# Side-chain replacements in a minibinder against a cellobiose dehydrogenase cytochrome domain-containing protein

The target was a cellobiose dehydrogenase cytochrome domain-containing protein from Agaricineae.

Target sequence: MRWAATCLIIFTLFAELCLSQTTQIGYLAHNFTLSALNATLPNTNATGAPLVLGQNGASGGITFYVTSTYASFPYNDYPALGLVDKGLRAYGSTGRWITNATAVTSGGTLGWVTTTLYAHAAPEIYSVVRLPAYEYPLLAANGFHNLWSLCPFSGNRPQTNIVFNVTANIPPPPYLGFDPSLCYDVVVTVIPVEGHNEW

Starting binder sequence: GKEFQPGVDFDKLLKDPNADPEDTAFNQKVFLIRLKATGFSNEVLQDVFDQLEKQFMEQFKGRPEEAKKDIKELKEVLKKLQAMQ

Predicted starting complex, target first:
């Protein structure tokens, strides 16, 4: 019985690793929005909770953003996103390319930064994958579509934000106010903006 | 207290003359840590610090001894961050 259980666990882990090696796509011809589907509990639709860039600190001509649920940050100043050369872009309401997602770290957010004063790079770590269980492509960072969580942040105006690779033994950075035990696993769906029919 | 306030717009906070200078300096420290972690250069860290120092000294000009102490501590943090890889 222990031998059979050990083999089943190993086979299950190997099968999950094989699924995670699906083709990574680093360019999409059309703009999109992001949403979060609960990865472990039922969802009411195939897209999930809409996500937006949520302002999360500013000074010195620099504004930091996290990726918040619209329900927790009901503003959408960056209504369209793009994926070009594995760079995840945010466009303003006029269609102008305004900023890029920053690199992810374990316990860090899917983050963005704007500044008119300083140059900043577009990390080439983002891609999408298509999996049979999901109607829409899924966002990946560093090739991982399955390391996203939604985490409630503390504060007077609390946001619920996308965090990468949450584990109980990695404390949040001092500028992020969340309790890892309150996070839940999600996949991030990539939803084409109205009028597009090509993925 | 000395608790970080996530999501705070520090430019708006830095205009409150009734704020506690120690809490304000702590929030500025955390902002500089975030800049370093995001990958901004030491030149950018210095430029942002110079803006923060100017705003801080204006905000707390009625309490110059407290302001000078807090800015000195923030300068030490900046030096440490600039020495990191």
């Amino acid at each position: 019985m222990r031998w059979a259980a050990t083999c089943l666990i190993i086979f299950t882990l190997f099968a999950e690793l094989c699924l995670s090696q699906t083709t990574q796509i680093g360019y999409l011809a059309h703009n999109f929005t992001l949403s979060a589907l609960n990865a472990t509990l039922p969802n009411t639709n195939a897209t999930g909770a809409p996500l937006v860039l949520g302002q999360n600190g500013a000074s010195g001509g620099i504004t930091f953003y996290v990726t918040s649920t619209y329900a927790s940050f009901p503003y959408n100043d960056y209504p369209a996103l793009g994926l070009v050369d594995k760079g995840l872009r945010a466009y303003g309401s006029t269609g102008r390319w305004i900023t890029n997602a920053t690199a992810v770290t374990s316990g860090g957010t899917l983050g963005w930064v704007t500044t008119t004063l300083y140059a900043h790079a577009a990390p080439e770590i983002y891609s999408v994958v298509r999996l049979p269980a999901y109607e829409y492509p899924l966002l990946a960072a560093n090739g991982f579509h399955n390391l996203w969580s939604l985490c409630p942040f503390s504060g007077n105006r609390p946001q619920t934000n996308i965090v990468f690779n949450v584990t109980a033994n990695i404390p949040p950075p001092p500028y992020l106010g969340f309790d890892p035990s309150l996070c839940y696993d999600v996949v991030v769906t990539v939803i084409p903006v109205e009028g597009h029919n090509e993925w | 207290g000395k608790e970080f306030q996530p999501g705070v717009d520090f430019d708006k906070l830095l205009k409150d003359p009734n704020a506690d200078p120690e809490d304000t300096a702590f929030n500025q420290k955390v902002f500089l840590i975030r800049l370093k972690a995001t990958g901004f250069s030491n030149e950018v860290l210095q430029d942002v610090f110079d803006q923060l120092e100017k705003q801080f000294m204006e905000q707390f000009k009625g309490r110059p001894e407290e302001a000078k102490k807090d800015i000195k501590e923030l300068k030490e943090v900046l030096k440490k961050l600039q020495a990191m890889q």

All structures and effects on binding were predicted by computation, not measured.

1. The first variant combined V8T, D9M, F10M and R34I. Binder loop residues V8 and D9 had grazed target A58, and F10, in helix 1, had formed a backbone hydrogen bond with it. R34, in helix 2, had hydrogen-bonded to target N56 and lain against F64 and Y175. Predicted binding was greatly reduced relative to the starting design, which remained the reference. No reliable binding mode emerged, so the loss could not be traced to one replacement.

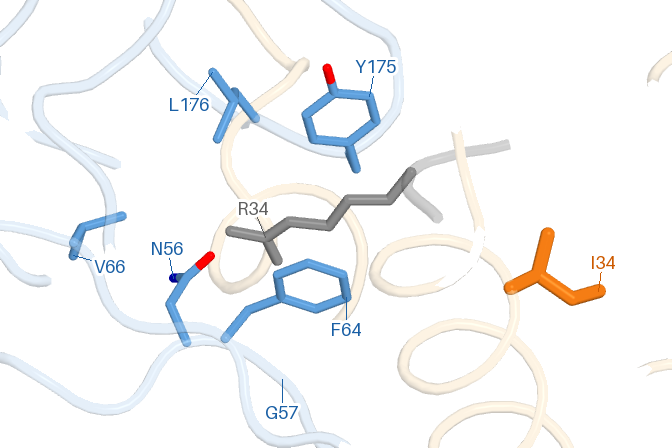
R34I overlaid on the reference pose near target N56, F64 and Y175, with the old side chain gray, the new one orange and target residues blue. These views use one predicted model apiece and draw its polar contacts as dashes; the description keeps to bonds found in a majority of the models.

2. V30F, R34M and L35M altered helix 2, where V30 had touched target Y175, R34 had bonded to N56, and L35 had rested on I62 and F64. This combination greatly reduced predicted binding. The model could not place the binder with confidence, leaving the cause unresolved.

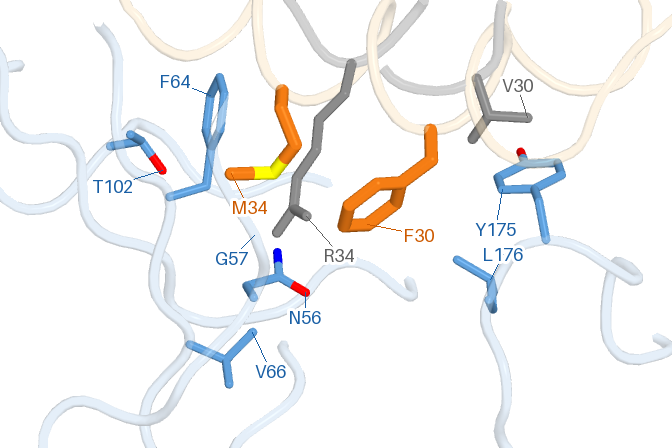
R34M and V30F near target N56, F64 and Y175.

3. Q51N shortened a helix 3 side chain that had hydrogen-bonded to target Y118. Predicted binding was reduced. N51 touched target L117 instead, and the binder shifted, separating its F4 from target Y175 and its F10 from A58. Asparagine keeps the amide but probably lacked the reach to preserve the bond.

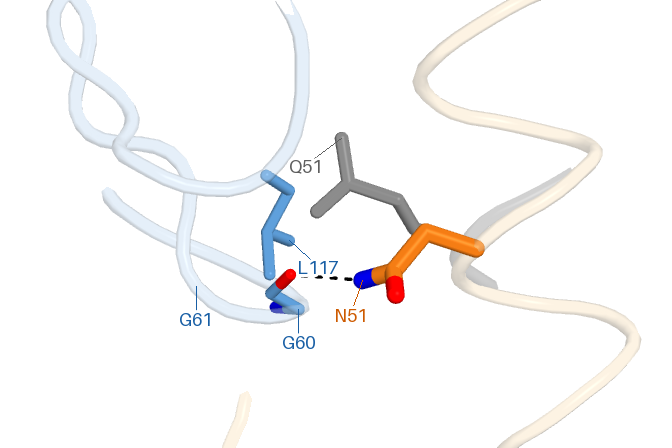
Q51N near target G60, G61 and L117, with the old binder overlaid on the new pose.

4. F40L changed the loop residue between helices 2 and 3, whose ring had sat among target I62, F64, V113 and H120. A large reduction in predicted binding followed. L40 lay against target Y118 instead, and binder D47 and Q51 lost their hold on that tyrosine. Leucine, although hydrophobic, apparently could not fill the site as a broad, flat ring did.

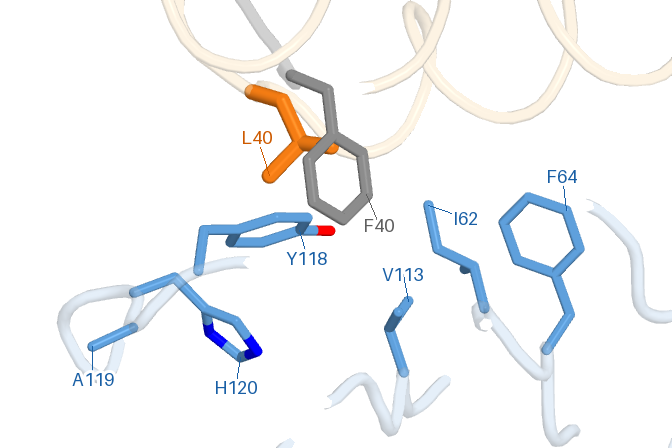
F40L near target I62, F64, V113, Y118 and H120.

5. F4W, G7Q, R34K and V44F were introduced together. F4 had touched target Y175, G7 had skirted N56 and G57, R34 had bonded to N56, and V44 had met Y118. Predicted binding was greatly reduced. In a shifted pose, W4 and Q7 made no lasting contact, and F44 moved to target V113. K34 kept a bond to the N56 backbone but left Y175, as did binder V30. Weaker coverage of that tyrosine may have contributed.

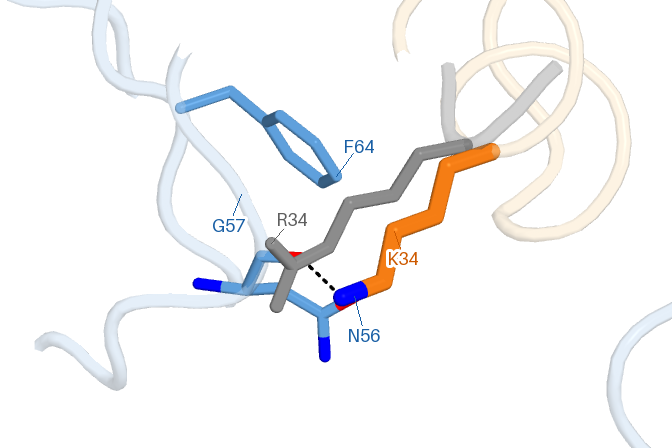
R34K near target N56, G57 and F64, with the old binder overlaid on the new pose.

6. The next variant carried D9Y, I33F and R34H. D9 had lain at the edge of target A58, I33 against Y175, and R34 across N56, F64 and Y175. The result was reduced predicted binding. Y9 reached target R157, F33 covered P173, Y175 and L176, and H34 still bonded to N56. However, the binder shifted and its F10 lost the backbone bond to A58, which may have outweighed the added aromatic contact.

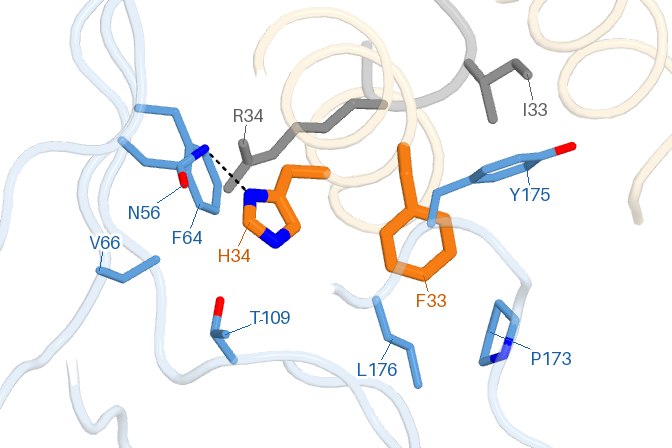
R34H and I33F near target N56, F64, P173, Y175 and L176.

7. V48A trimmed a helix 3 residue that had rested on target Y118. Predicted binding was improved, and this variant became the reference. A48 only brushed Y118, while binder F40 gained contact with it. The smaller side chain may have let the tyrosine settle differently in this background, but binder F31, I33 and L35 each lost contact elsewhere, so the explanation remained uncertain.

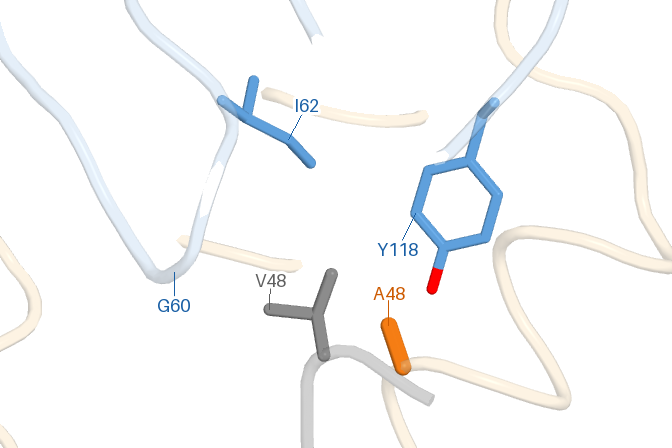
V48A near target G60, I62 and Y118.

8. Q5M, P6F and R34K paired replacements at two loop positions lacking stable target contact with another at the N56-bonded arginine. Predicted binding was greatly reduced. The binder adopted a different pose, in which M5 grazed target Y175 and F6 found no steady partner. K34 again held the N56 backbone and F64 but not Y175, perhaps because lysine lacks arginine's flat guanidinium group.

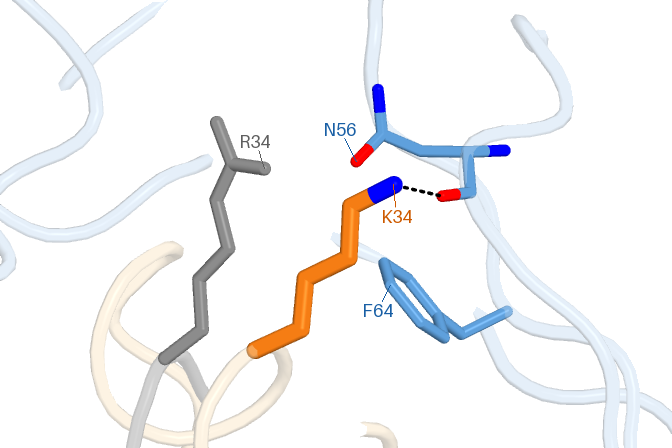
R34K near target N56 and F64, with the old binder overlaid on the new pose.

9. P6F was then made alone, replacing a proline that had not steadily engaged the target. It greatly reduced predicted binding. The new ring nestled among target N56, V66, F153 and L176, but binder V30, R34 and D47 lost contact with P174, Y175 and Y118, respectively. In this background, filling the site seemed to disturb other contacts, possibly by crowding R34 near N56.

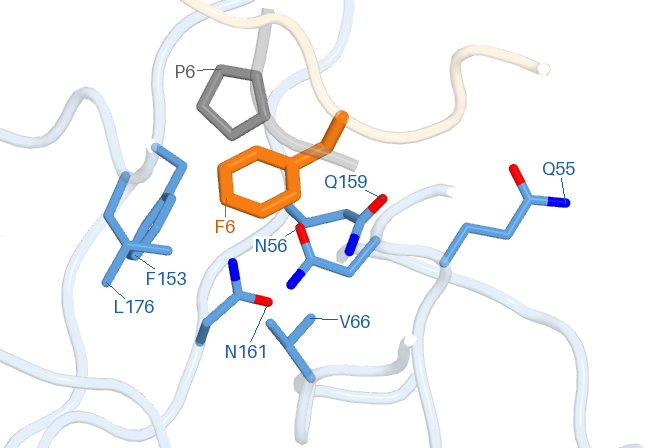
P6F near target N56, V66, F153 and L176, with the old binder overlaid on the new pose.

10. V30F and I33M were combined with A48V, a return to the starting residue. V30 had touched target P174 and Y175, while I33 and A48 had only brushed Y175 and Y118, respectively. Predicted binding was improved, making this the reference. F30 lay against P174 and Y175, M33 reached P174, and V48 touched the target lightly. Binder V8 gained a backbone bond with A58, although D11 lost its bond to S59. Larger nonpolar side chains plausibly covered the target's proline and tyrosine rings better, but no replacement was isolated.

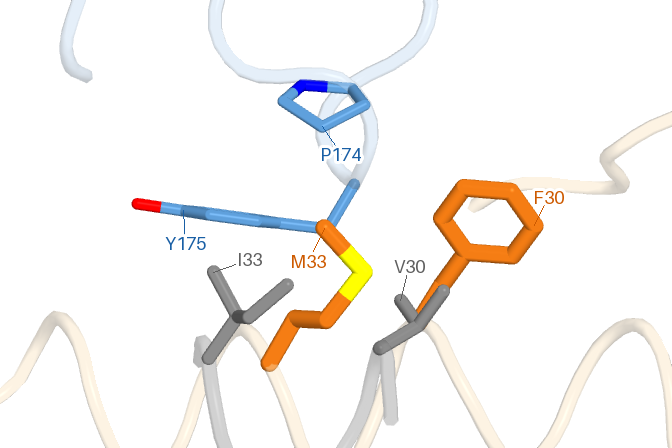
V30F and I33M near target P174 and Y175.

11. P6F, R34M and L35M replaced residues that had contacted target S154 and G155 (P6), N56, F64 and Y175 (R34), and I62 and F64 (L35). The reduction in predicted binding was large. As in variant 2, which shared R34M and L35M, no dependable complex was obtained, and the individual effects could not be separated.

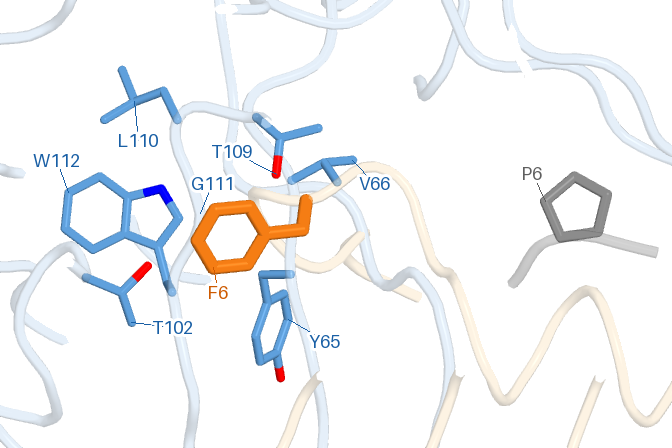
P6F overlaid on the reference pose near target Y65, V66, T102 and W112.

12. F4E, F30Y and F40K exchanged three phenylalanines. F4 had covered target Y175 to G177, F30 had met P174 and Y175, and F40 had occupied the site around I62 and F64. Predicted binding was greatly reduced, and the binder's position became uncertain. Charged groups are costly to bury against nonpolar surfaces, making E4 and K40 plausible causes.

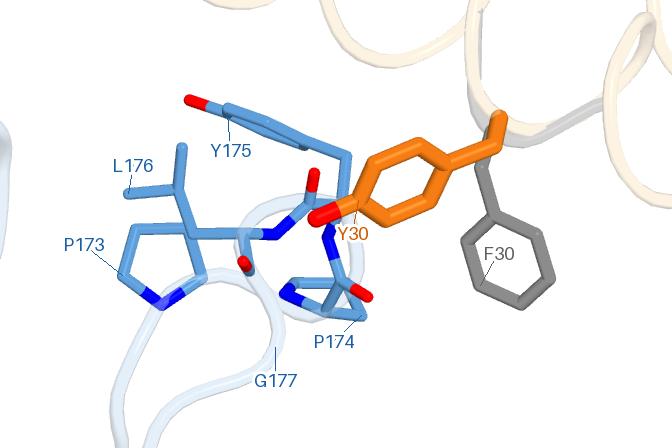
F30Y overlaid on the reference pose near target P174, Y175 and L176.

13. D11F, R34M, A37S and D47Q spanned helices 1 to 3. D11 had skirted target A58 to G60, R34 had bonded to N56, A37 had touched Y175, and D47 had rested on Y118. Together they greatly reduced predicted binding. The binder moved to a different site, with M34 against the target's own F11 and the other new residues unengaged. Altering several contact regions at once may have left the original site too weak.

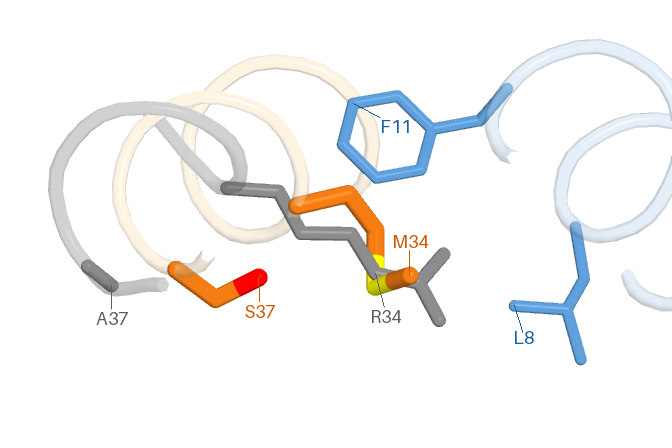
R34M and A37S near target L8 and F11, with the old binder overlaid on the new pose.

14. Q5Y, D9S and L52Y affected the rim. Q5 had grazed target G155 and N156, D9 had lain against A58, and L52 had brushed S59. Predicted binding was reduced. Neither tyrosine gained a firm contact, and S9 only grazed A58. Binder P6 left target S154, and V8 lost its backbone bond with A58, suggesting a loosened N-terminal loop.

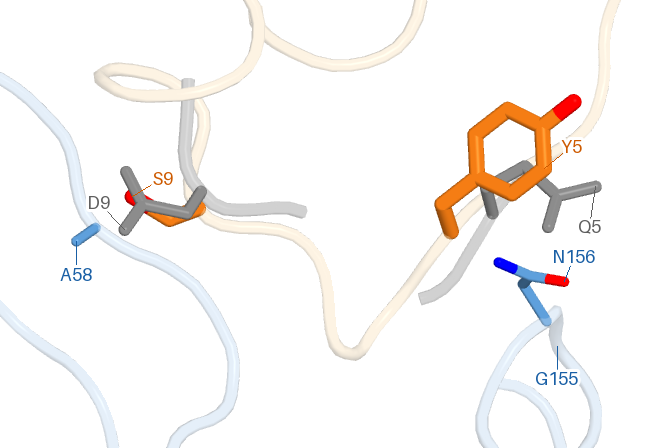
D9S and Q5Y near target A58, G155 and N156.

15. P6F, Q28Y, R34M and P64K were combined. P6 had touched target S154 and G155, and R34 had bonded to N56. Binder Q28 (helix 2) and P64 (helix 4) had made no stable contact. Predicted binding was improved, and the variant became the reference. F6 sat among target N56, V66 and F153, while M34 spanned N56, F64 and Y175 without hydrogen bonds. Y28 bonded to target S59, and binder G7 and D11 gained bonds to Q55 and G60. K64 remained unengaged. Methionine may have left room for F6, but that pair also occurred in variant 11, so the gain presumably also depended on Y28, K64 or retaining L35.

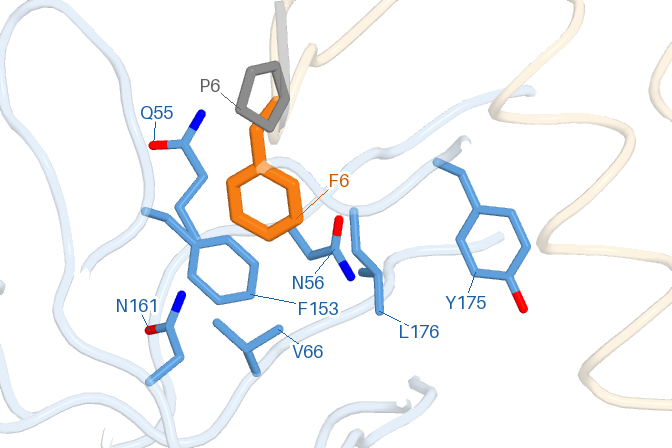
P6F near target N56, V66, F153 and Y175.

Variant 15 was the best design overall, with a confidently modelled interface and greatly improved predicted binding over the start. It carried P6F, Q28Y, V30F, I33M, R34M and P64K.

Final binder sequence: GKEFQFGVDFDKLLKDPNADPEDTAFNYKFFLMMLKATGFSNEVLQDVFDQLEKQFMEQFKGRKEEAKKDIKELKEVLKKLQAMQ

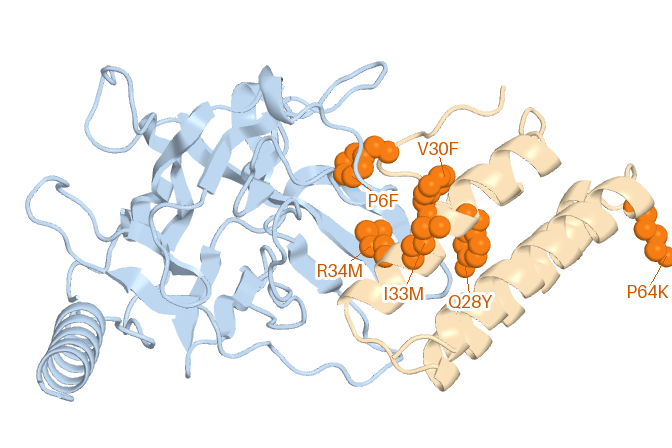
The final complex, with the target pale blue, the binder pale orange and side chains differing from the start as orange spheres.

The predictions favor a largely nonpolar face with hydrogen bonds along its edges. Binder position 40 should keep its aromatic ring among target I62, F64, V113 and H120, supported by L35 and T38 on target F64. The target's P174–G177 loop suits nonpolar cover from binder F4, F30, M33 and A37. Target Y118 is served by a glutamine at binder position 51, alongside V44, D47 and a small nonpolar residue at 48. Along the target's Q55–S59 strand, the models favor backbone bonds from binder positions 7, 8 and 10, and accommodate a hydrogen-bonding tyrosine at 28.

Position 34 appears to need a long side chain spanning target N56, F64 and Y175, either arginine or, in the final combination, methionine. Phenylalanine at 6 was likewise favored only in that combination. The predictions argue against leucine at 40, asparagine at 51 and P6F alone. Less certainly, because these occurred only in combinations, they disfavor charges at 4 and 40, lysine, histidine or isoleucine at 34, methionine at 35, and replacements that disrupt the backbone pairing with target A58.